Antibody Fv design against a Burkholderiales cupin domain protein

The Fv covered a patch of strands and loops on an (S)-ureidoglycine aminohydrolase cupin domain-containing protein from Burkholderiales, where exposed hydrophobic side chains lay among acidic and basic ones. All structures were computed, and every effect on binding was judged from a model's assessment of the predicted interface, not measured.

Target sequence: MSIQKLESSSVAPTHTLPDWGAVGLPLGEPVCQLRGQKMVLPLNNQPEVGLWECSPGRFRRQVVSAETMHVLSGDAVFTPDGGAPVALCQGDVYFFPANTTGEWEIRSTMRKVYVLFKQD

Starting design: VH: EVQLVQSGGDLVQPGGSLRLSCAVSGFTFTNYLMTWVRQAPGRGLEWVSLIDNKGYTLYADSVKGRFTISRDNSKNTLYLQMNSLRVEDTAVYYCARAIHSEPGSNYFDYWGQGTLVTVSS VL: DIQMTQSPSALSASVGDRVTITCQASQDVKGRLNWYQQKPGKAPKLLIYDVSKLYTGVPSRFSGGGSGTDFTFTISSLQPEDIATYYCHQSLGTRYTFGQGTKVELK

Predicted starting complex, target first:
Amino acid sequence: MSIQKLESSSVAPTHTLPDWGAVGLPLGEPVCQLRGQKMVLPLNNQPEVGLWECSPGRFRRQVVSAETMHVLSGDAVFTPDGGAPVALCQGDVYFFPANTTGEWEIRSTMRKVYVLFKQD
Amino acid sequence: EVQLVQSGGDLVQPGGSLRLSCAVSGFTFTNYLMTWVRQAPGRGLEWVSLIDNKGYTLYADSVKGRFTISRDNSKNTLYLQMNSLRVEDTAVYYCARAIHSEPGSNYFDYWGQGTLVTVSS
Amino acid sequence: DIQMTQSPSALSASVGDRVTITCQASQDVKGRLNWYQQKPGKAPKLLIYDVSKLYTGVPSRFSGGGSGTDFTFTISSLQPEDIATYYCHQSLGTRYTFGQGTKVELK
């Protein structure tokens, strides 16, 4: 396996990112649209690494895997189920434990680099 | 071991109502989406409905307004309330656990054994 | 709704044969494409999710590929236990659909 790179991740224009379509669990209008790029990595217990960009809107997060994310740009709030809202700030790194559920509010287009740690 | 145990299938007349149940064990129910998929005799699979851990719901157009998916997280049980039943609703109904793969699919990894609903006049 | 069309509807093959099934979507499903196996009288079983990812415990003779609207499912060397009906499934947005199924039989 060779060294892999996400080219120009912080500066690539939105329209150059592969279109990933709408979020799966939208909470009204506008419906968040996703774009991104995954690194090509083996599937066996290797973490998923990629670039993710989401247009404004609200949607439900339902992700079983633990996730580390580095916010490259944008303005968003995540409200965990049963918890207080968390504002996500550009430049910061956040760790979401496995089975973190809740609601995203994307206030301005947010871009992140993410790592998903798959559970066996 | 993960188990999805279904009940509530029956023979009903058109216009009737029926509630299906799916009791789950072997995983933390409140962390997962759940879904119903049906299969008419001799036919392919048709998605019916999905519910998230907080009660957000999606429905196929063919059942919207007539069917209600719900869950009782304290009882680890998924329900499908079917009203205004029609002959074309005759099918084996499967419950399944759904996994969301953001930015990917909702895919269905554990399934119940199915229960037959027959709607005939 | 996104229509999913599988080809062929049925096929016969011998043990050891390579089997290929195609699934065509009426519009780009953005990689939300999964494959299930169903044996008579049984519930479906997930084999492949997100186009090409093997679900845990699924034998490596099963594989998936494709992109956009055109997808393939392959059994590299058919085994007697692989006799079943196979379904593709798309889950883009809020309306999910299955292909009509492909029945695989022994010759």

Numbering is sequential along each chain. Binder residues are marked HC (heavy chain) or LC (light chain), and unmarked residues belong to the target. Each candidate was made from, and compared with, the working design, the best one up to that point.

Candidate 1. HC Asn53Val and HC Leu58Gln in CDR-H2 were combined with HC Pro103Arg in CDR-H3. The asparagine had hydrogen-bonded to Arg60, Asp81 and Thr101, the leucine lay against Leu25, and the proline touched Trp20 and Lys38. The set was predicted to diminish binding. Valine kept only nonpolar contact with Thr101, glutamine grazed Leu25, and arginine met Trp20 near the like-charged Lys38. The lost hydrogen bonds were a plausible cause, though no substitution was isolated.

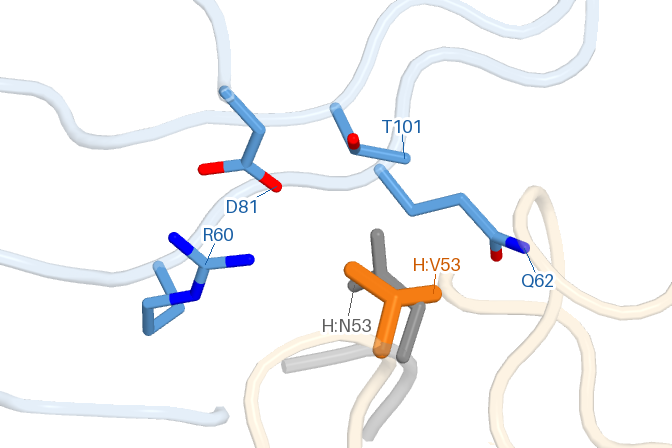
HC Asn53Val with Arg60, Asp81 and Thr101, showing the old side chain in gray, the new one in orange and target residues in blue. Each close-up shows one of several predicted models, with close polar atoms joined by dashes; the text goes by what most predictions agree on, which may be fewer bonds.

Candidate 2. This carried HC Lys54Arg, LC Lys30Glu and LC Lys53Phe. The lysines had, respectively, rested against Arg60 and Asp81, formed a salt bridge with Asp19, and paired with Glu48. A weaker binder was expected. Arginine gained a salt bridge to Asp81 but sat close to Arg60, while both light-chain salt bridges disappeared. Their loss may have outweighed the gain.

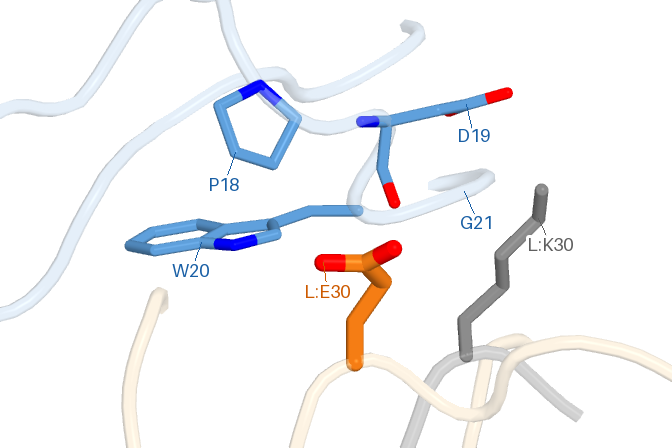
LC Lys30Glu beside Asp19 and Trp20.

Candidate 3. LC Thr94Tyr replaced a CDR-L3 residue that touched Pro26. It was predicted to diminish binding. Tyrosine touched the same proline, so the contacts did not explain the decline.

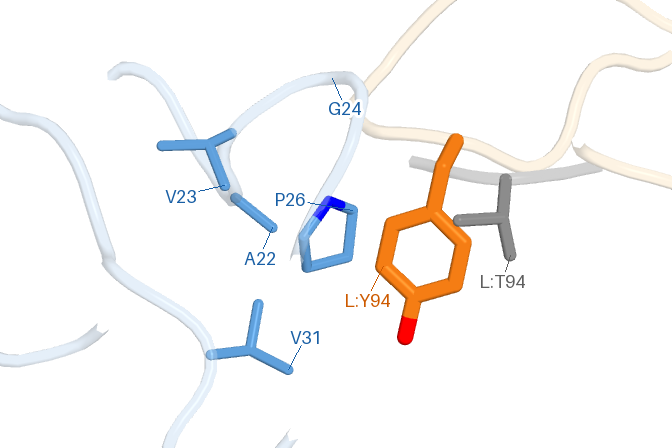
LC Thr94Tyr with Gly24 and Pro26.

Candidate 4. HC Leu50Asn, HC Pro103Ile and LC Gly93Trp came together. The leucine and glycine had only brushed Leu25 and Gly24, respectively, while the proline contacted Trp20 and Lys38. This candidate was expected to be a much weaker binder. Isoleucine retained Trp20, but neither other new residue made steady contact. The pose shifted, and HC Asn53 lost its bonds to Asp81 and Thr101. Altered packing within the Fv may have displaced the loops.

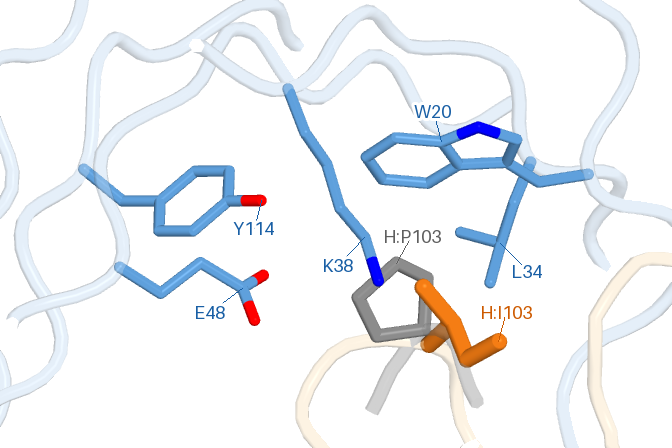
HC Pro103Ile with Trp20 and Lys38.

Candidate 5. HC Asp52Arg reversed the charge of a CDR-H2 residue that touched Leu25 and formed a salt bridge with Arg60. Binding was predicted to diminish sharply. In a shifted pose, the arginine bonded to the backbone of Gln62 and Val63, and HC Asn53 lost its hydrogen bond to Arg60. A long cation probably could not occupy the place of Arg60's acidic partner.

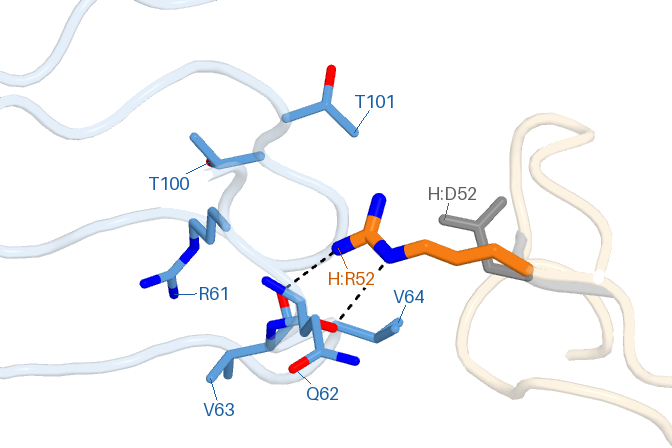
HC Asp52Arg near Gln62, Val63 and Val64, with the old binder laid onto the new pose.

Candidate 6. HC Gly104Ala added a methyl group in CDR-H3, where glycine had made no steady target contact. The substitution was predicted to boost binding, and the candidate became the working design. Alanine rested against Val23. That contact may have helped, as may the reduced loop flexibility that comes with replacing glycine.

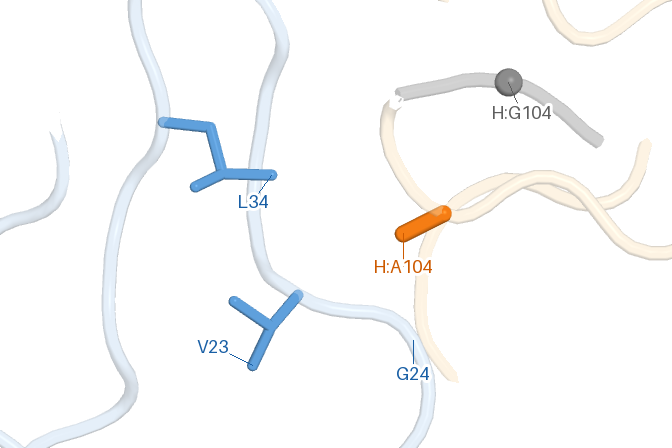
HC Gly104Ala near Val23, with the old binder laid onto the new pose.

Candidate 7. LC Lys30Val replaced the CDR-L1 lysine that lay against Asp19 and Trp20 and formed a salt bridge with the former. A far weaker binder was expected. The complex could not be modelled reliably, leaving no new contacts to interpret. With the glutamate of candidate 2, this suggested a need for positive charge facing Asp19.

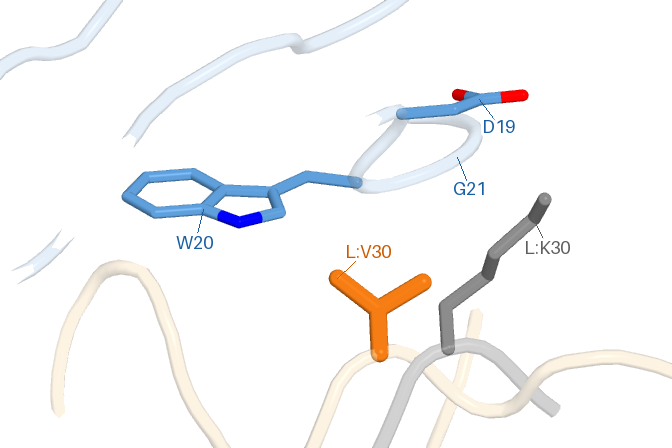
LC Lys30Val with Asp19 and Trp20.

Candidate 8. The substitutions were HC Asn31Asp, HC Ile99Lys and LC Arg32Leu. The asparagine had touched Asn99, the isoleucine had skimmed Val64, and the arginine had hydrogen-bonded to the Trp20 backbone. Together they were predicted to diminish binding greatly. Aspartate stayed against Asn99, lysine met Val64, and leucine made no steady contact. Either the missing hydrogen bond or a charge beside hydrophobic Val64 could have contributed.

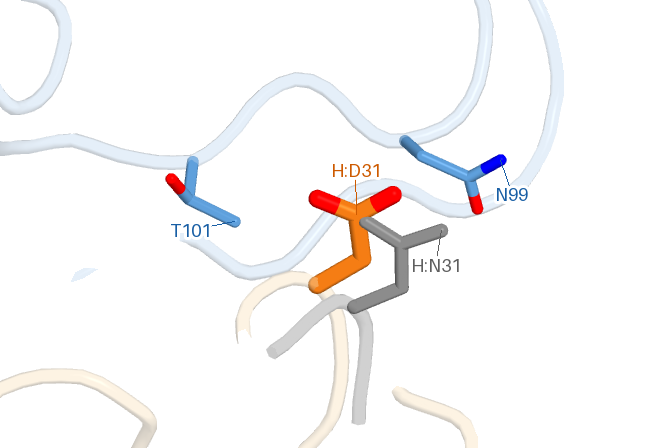
HC Asn31Asp with Asn99 and Thr101.

Candidate 9. LC Arg32Lys changed that same CDR-L1 donor to the Trp20 backbone. Predicted binding was essentially unchanged, and the working design kept arginine. Lysine preserved the hydrogen bond, suggesting that either long, basic side chain could serve.

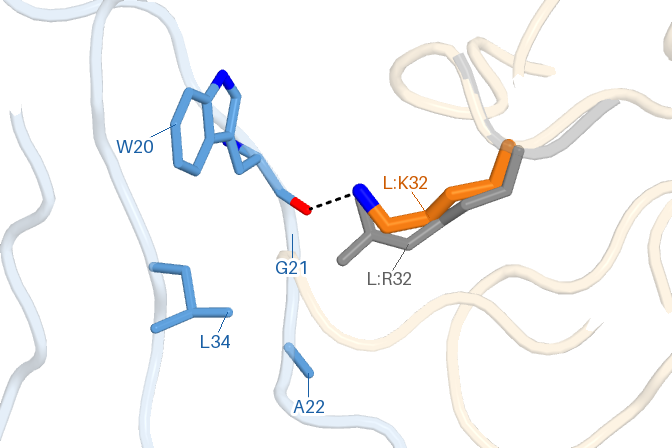
LC Arg32Lys with Trp20 and Ala22.

Candidate 10. HC Ala104Gln lengthened the side chain touching Val23. The candidate was expected to bind about as well, and alanine stayed. Glutamine made no steady contact, although HC Asn53 gained a backbone hydrogen bond to Gln62. The Val23 contact thus seemed dispensable, and simply replacing glycine may have mattered more.

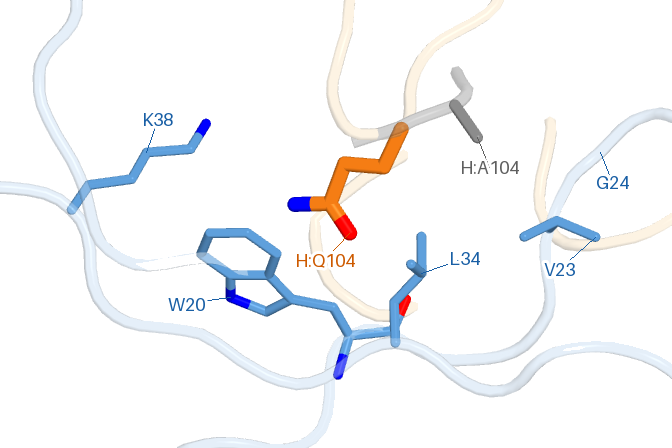
HC Ala104Gln with Val23 and Gly24.

Candidate 11. HC His100Glu put an acid in CDR-H3, where histidine had leaned against Gln62. This was expected to be a stronger binder and became the working design. Glutamate formed a salt bridge with Arg61 and hydrogen bonds with Gln62. HC Ser101 and HC Glu102 also engaged Arg61, and the HC Glu102 backbone bonded to Lys38. Pairing with Arg61 probably helped seat the whole loop.

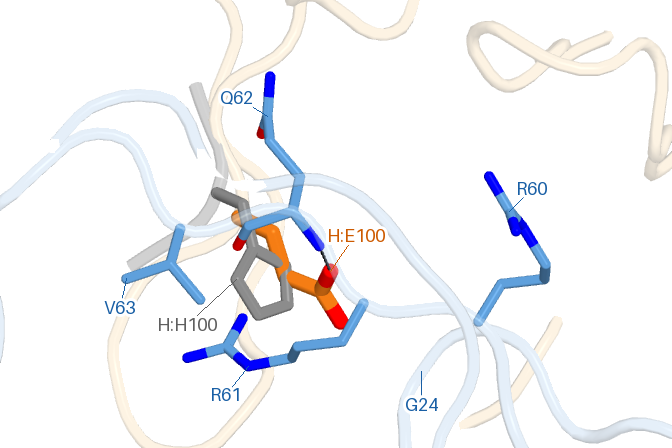
HC His100Glu with Arg61 and Gln62.

Candidate 12. HC Leu33Gly, HC Asp52Asn and HC Glu100Phe altered all three heavy-chain loops. The leucine had touched Gln62, and the two acids had paired with Arg60 and Arg61, respectively. The combination was predicted to diminish binding severely. The pose shifted, glycine made no steady contact, and both salt bridges vanished. Asparagine kept Leu25, while phenylalanine lay against Gly24 and Leu25. The hydrophobic contact apparently could not offset the combined losses.

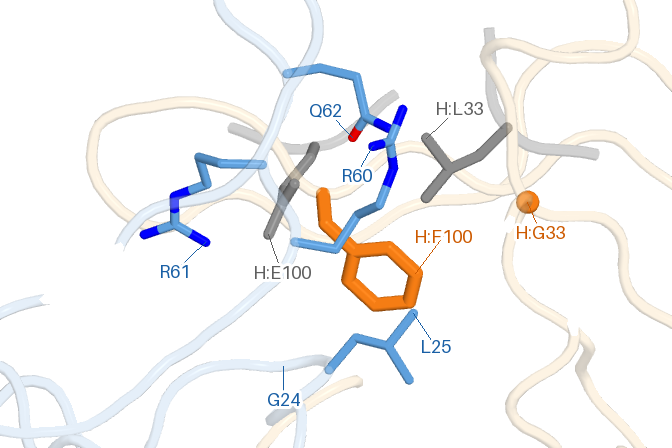
HC Glu100Phe and HC Leu33Gly with Leu25, Arg60, Arg61 and Gln62.

Candidate 13. HC Pro103Leu replaced the proline resting on Trp20. The prediction was for a weaker binder. Leucine still touched Trp20, but the backbone bond from HC Glu102 to Lys38 was lost with nothing gained. Removing the proline ring may have changed the local loop shape.

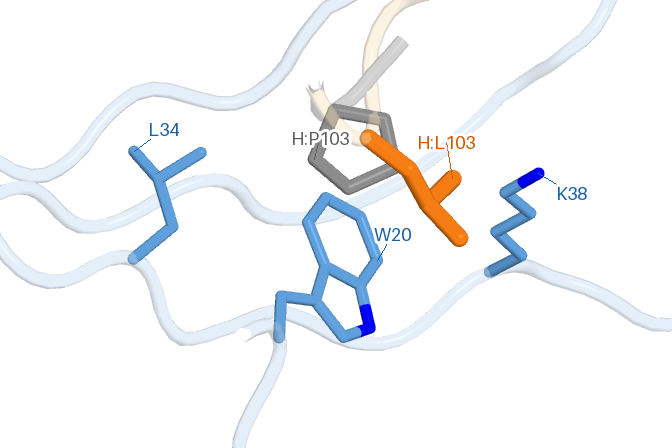
HC Pro103Leu with Trp20 and Lys38.

Candidate 14. HC Pro103Lys put a cation at the same Trp20 contact. No appreciable change in binding was predicted, so proline remained. Lysine touched Trp20 and Lys38, and the same backbone bond was lost. This time, however, HC Glu102 gained contact with Trp52 and a salt bridge to Lys112, and LC Asp50 paired with Lys38. These gains may have compensated.

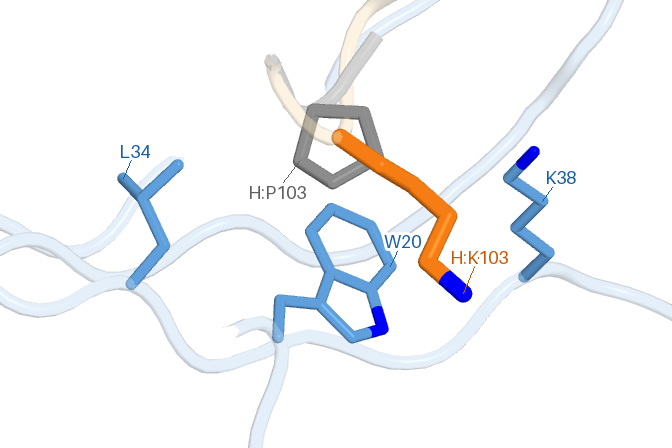
HC Pro103Lys with Trp20 and Lys38.

Candidate 15. HC Glu102Ile joined HC Pro103Lys and LC Arg32Lys. The glutamate had made polar contacts with Lys38, Trp52 and Arg61 while lying against Tyr114 and Leu116. The proline had touched Trp20, and the arginine had bonded to the backbone of Trp20 and Ala22. The trio was predicted to boost binding and was carried forward. Isoleucine nestled among Trp20, Trp52, Tyr114 and Leu116, its backbone bonding to Arg61. Both lysines kept their predecessors' contacts, and LC Asp50 paired with Lys38, perhaps offsetting that residue's like charge beside HC Lys103. Since each lysine had been neutral alone, a better hydrophobic fit by isoleucine was the likeliest reason, though it was never tested separately.

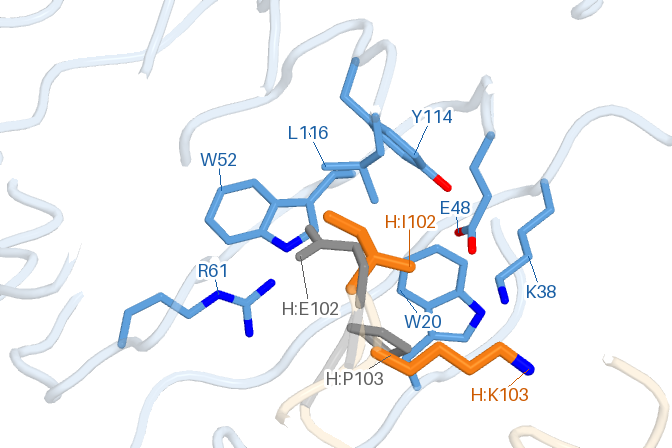
HC Glu102Ile and HC Pro103Lys with Trp20, Lys38, Trp52, Tyr114 and Leu116.

Candidate 15 was the best design overall, carrying HC His100Glu, HC Glu102Ile, HC Pro103Lys, HC Gly104Ala and LC Arg32Lys. Its interface was modelled with confidence, and it was expected to be a far stronger binder than the starting design.

Final design: VH: EVQLVQSGGDLVQPGGSLRLSCAVSGFTFTNYLMTWVRQAPGRGLEWVSLIDNKGYTLYADSVKGRFTISRDNSKNTLYLQMNSLRVEDTAVYYCARAIESIKASNYFDYWGQGTLVTVSS VL: DIQMTQSPSALSASVGDRVTITCQASQDVKGKLNWYQQKPGKAPKLLIYDVSKLYTGVPSRFSGGGSGTDFTFTISSLQPEDIATYYCHQSLGTRYTFGQGTKVELK

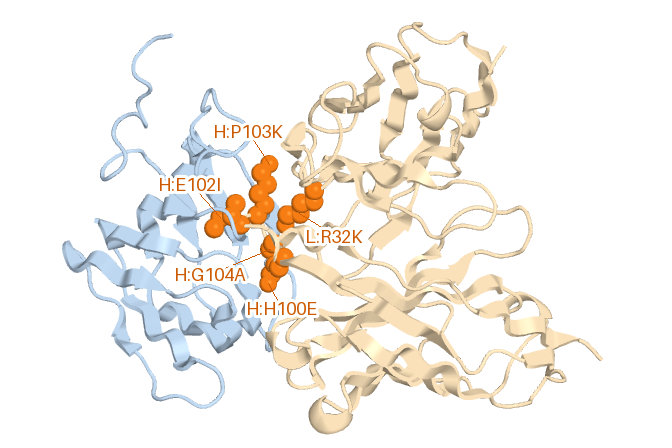
The whole final complex, with the target in pale blue, the binder in pale orange and side chains that differ from the start as orange spheres.

The predictions favored matched charges at three sites: HC Asp52 facing Arg60, HC Glu100 facing Arg61, and LC Lys30 facing Asp19. They also favored alanine over glycine at HC 104, where glutamine did about as well. Evidence from combined substitutions supported a hydrophobic side chain at HC 102 among the target's aromatic residues, a hydrogen-bonding one at HC 53, and a basic donor at LC 32 for the Trp20 backbone. HC 103 accepted proline or lysine against Trp20. The changes to avoid, on these predictions, were removing or reversing the three matched charges, placing leucine at HC 103, and enlarging LC Thr94 to tyrosine.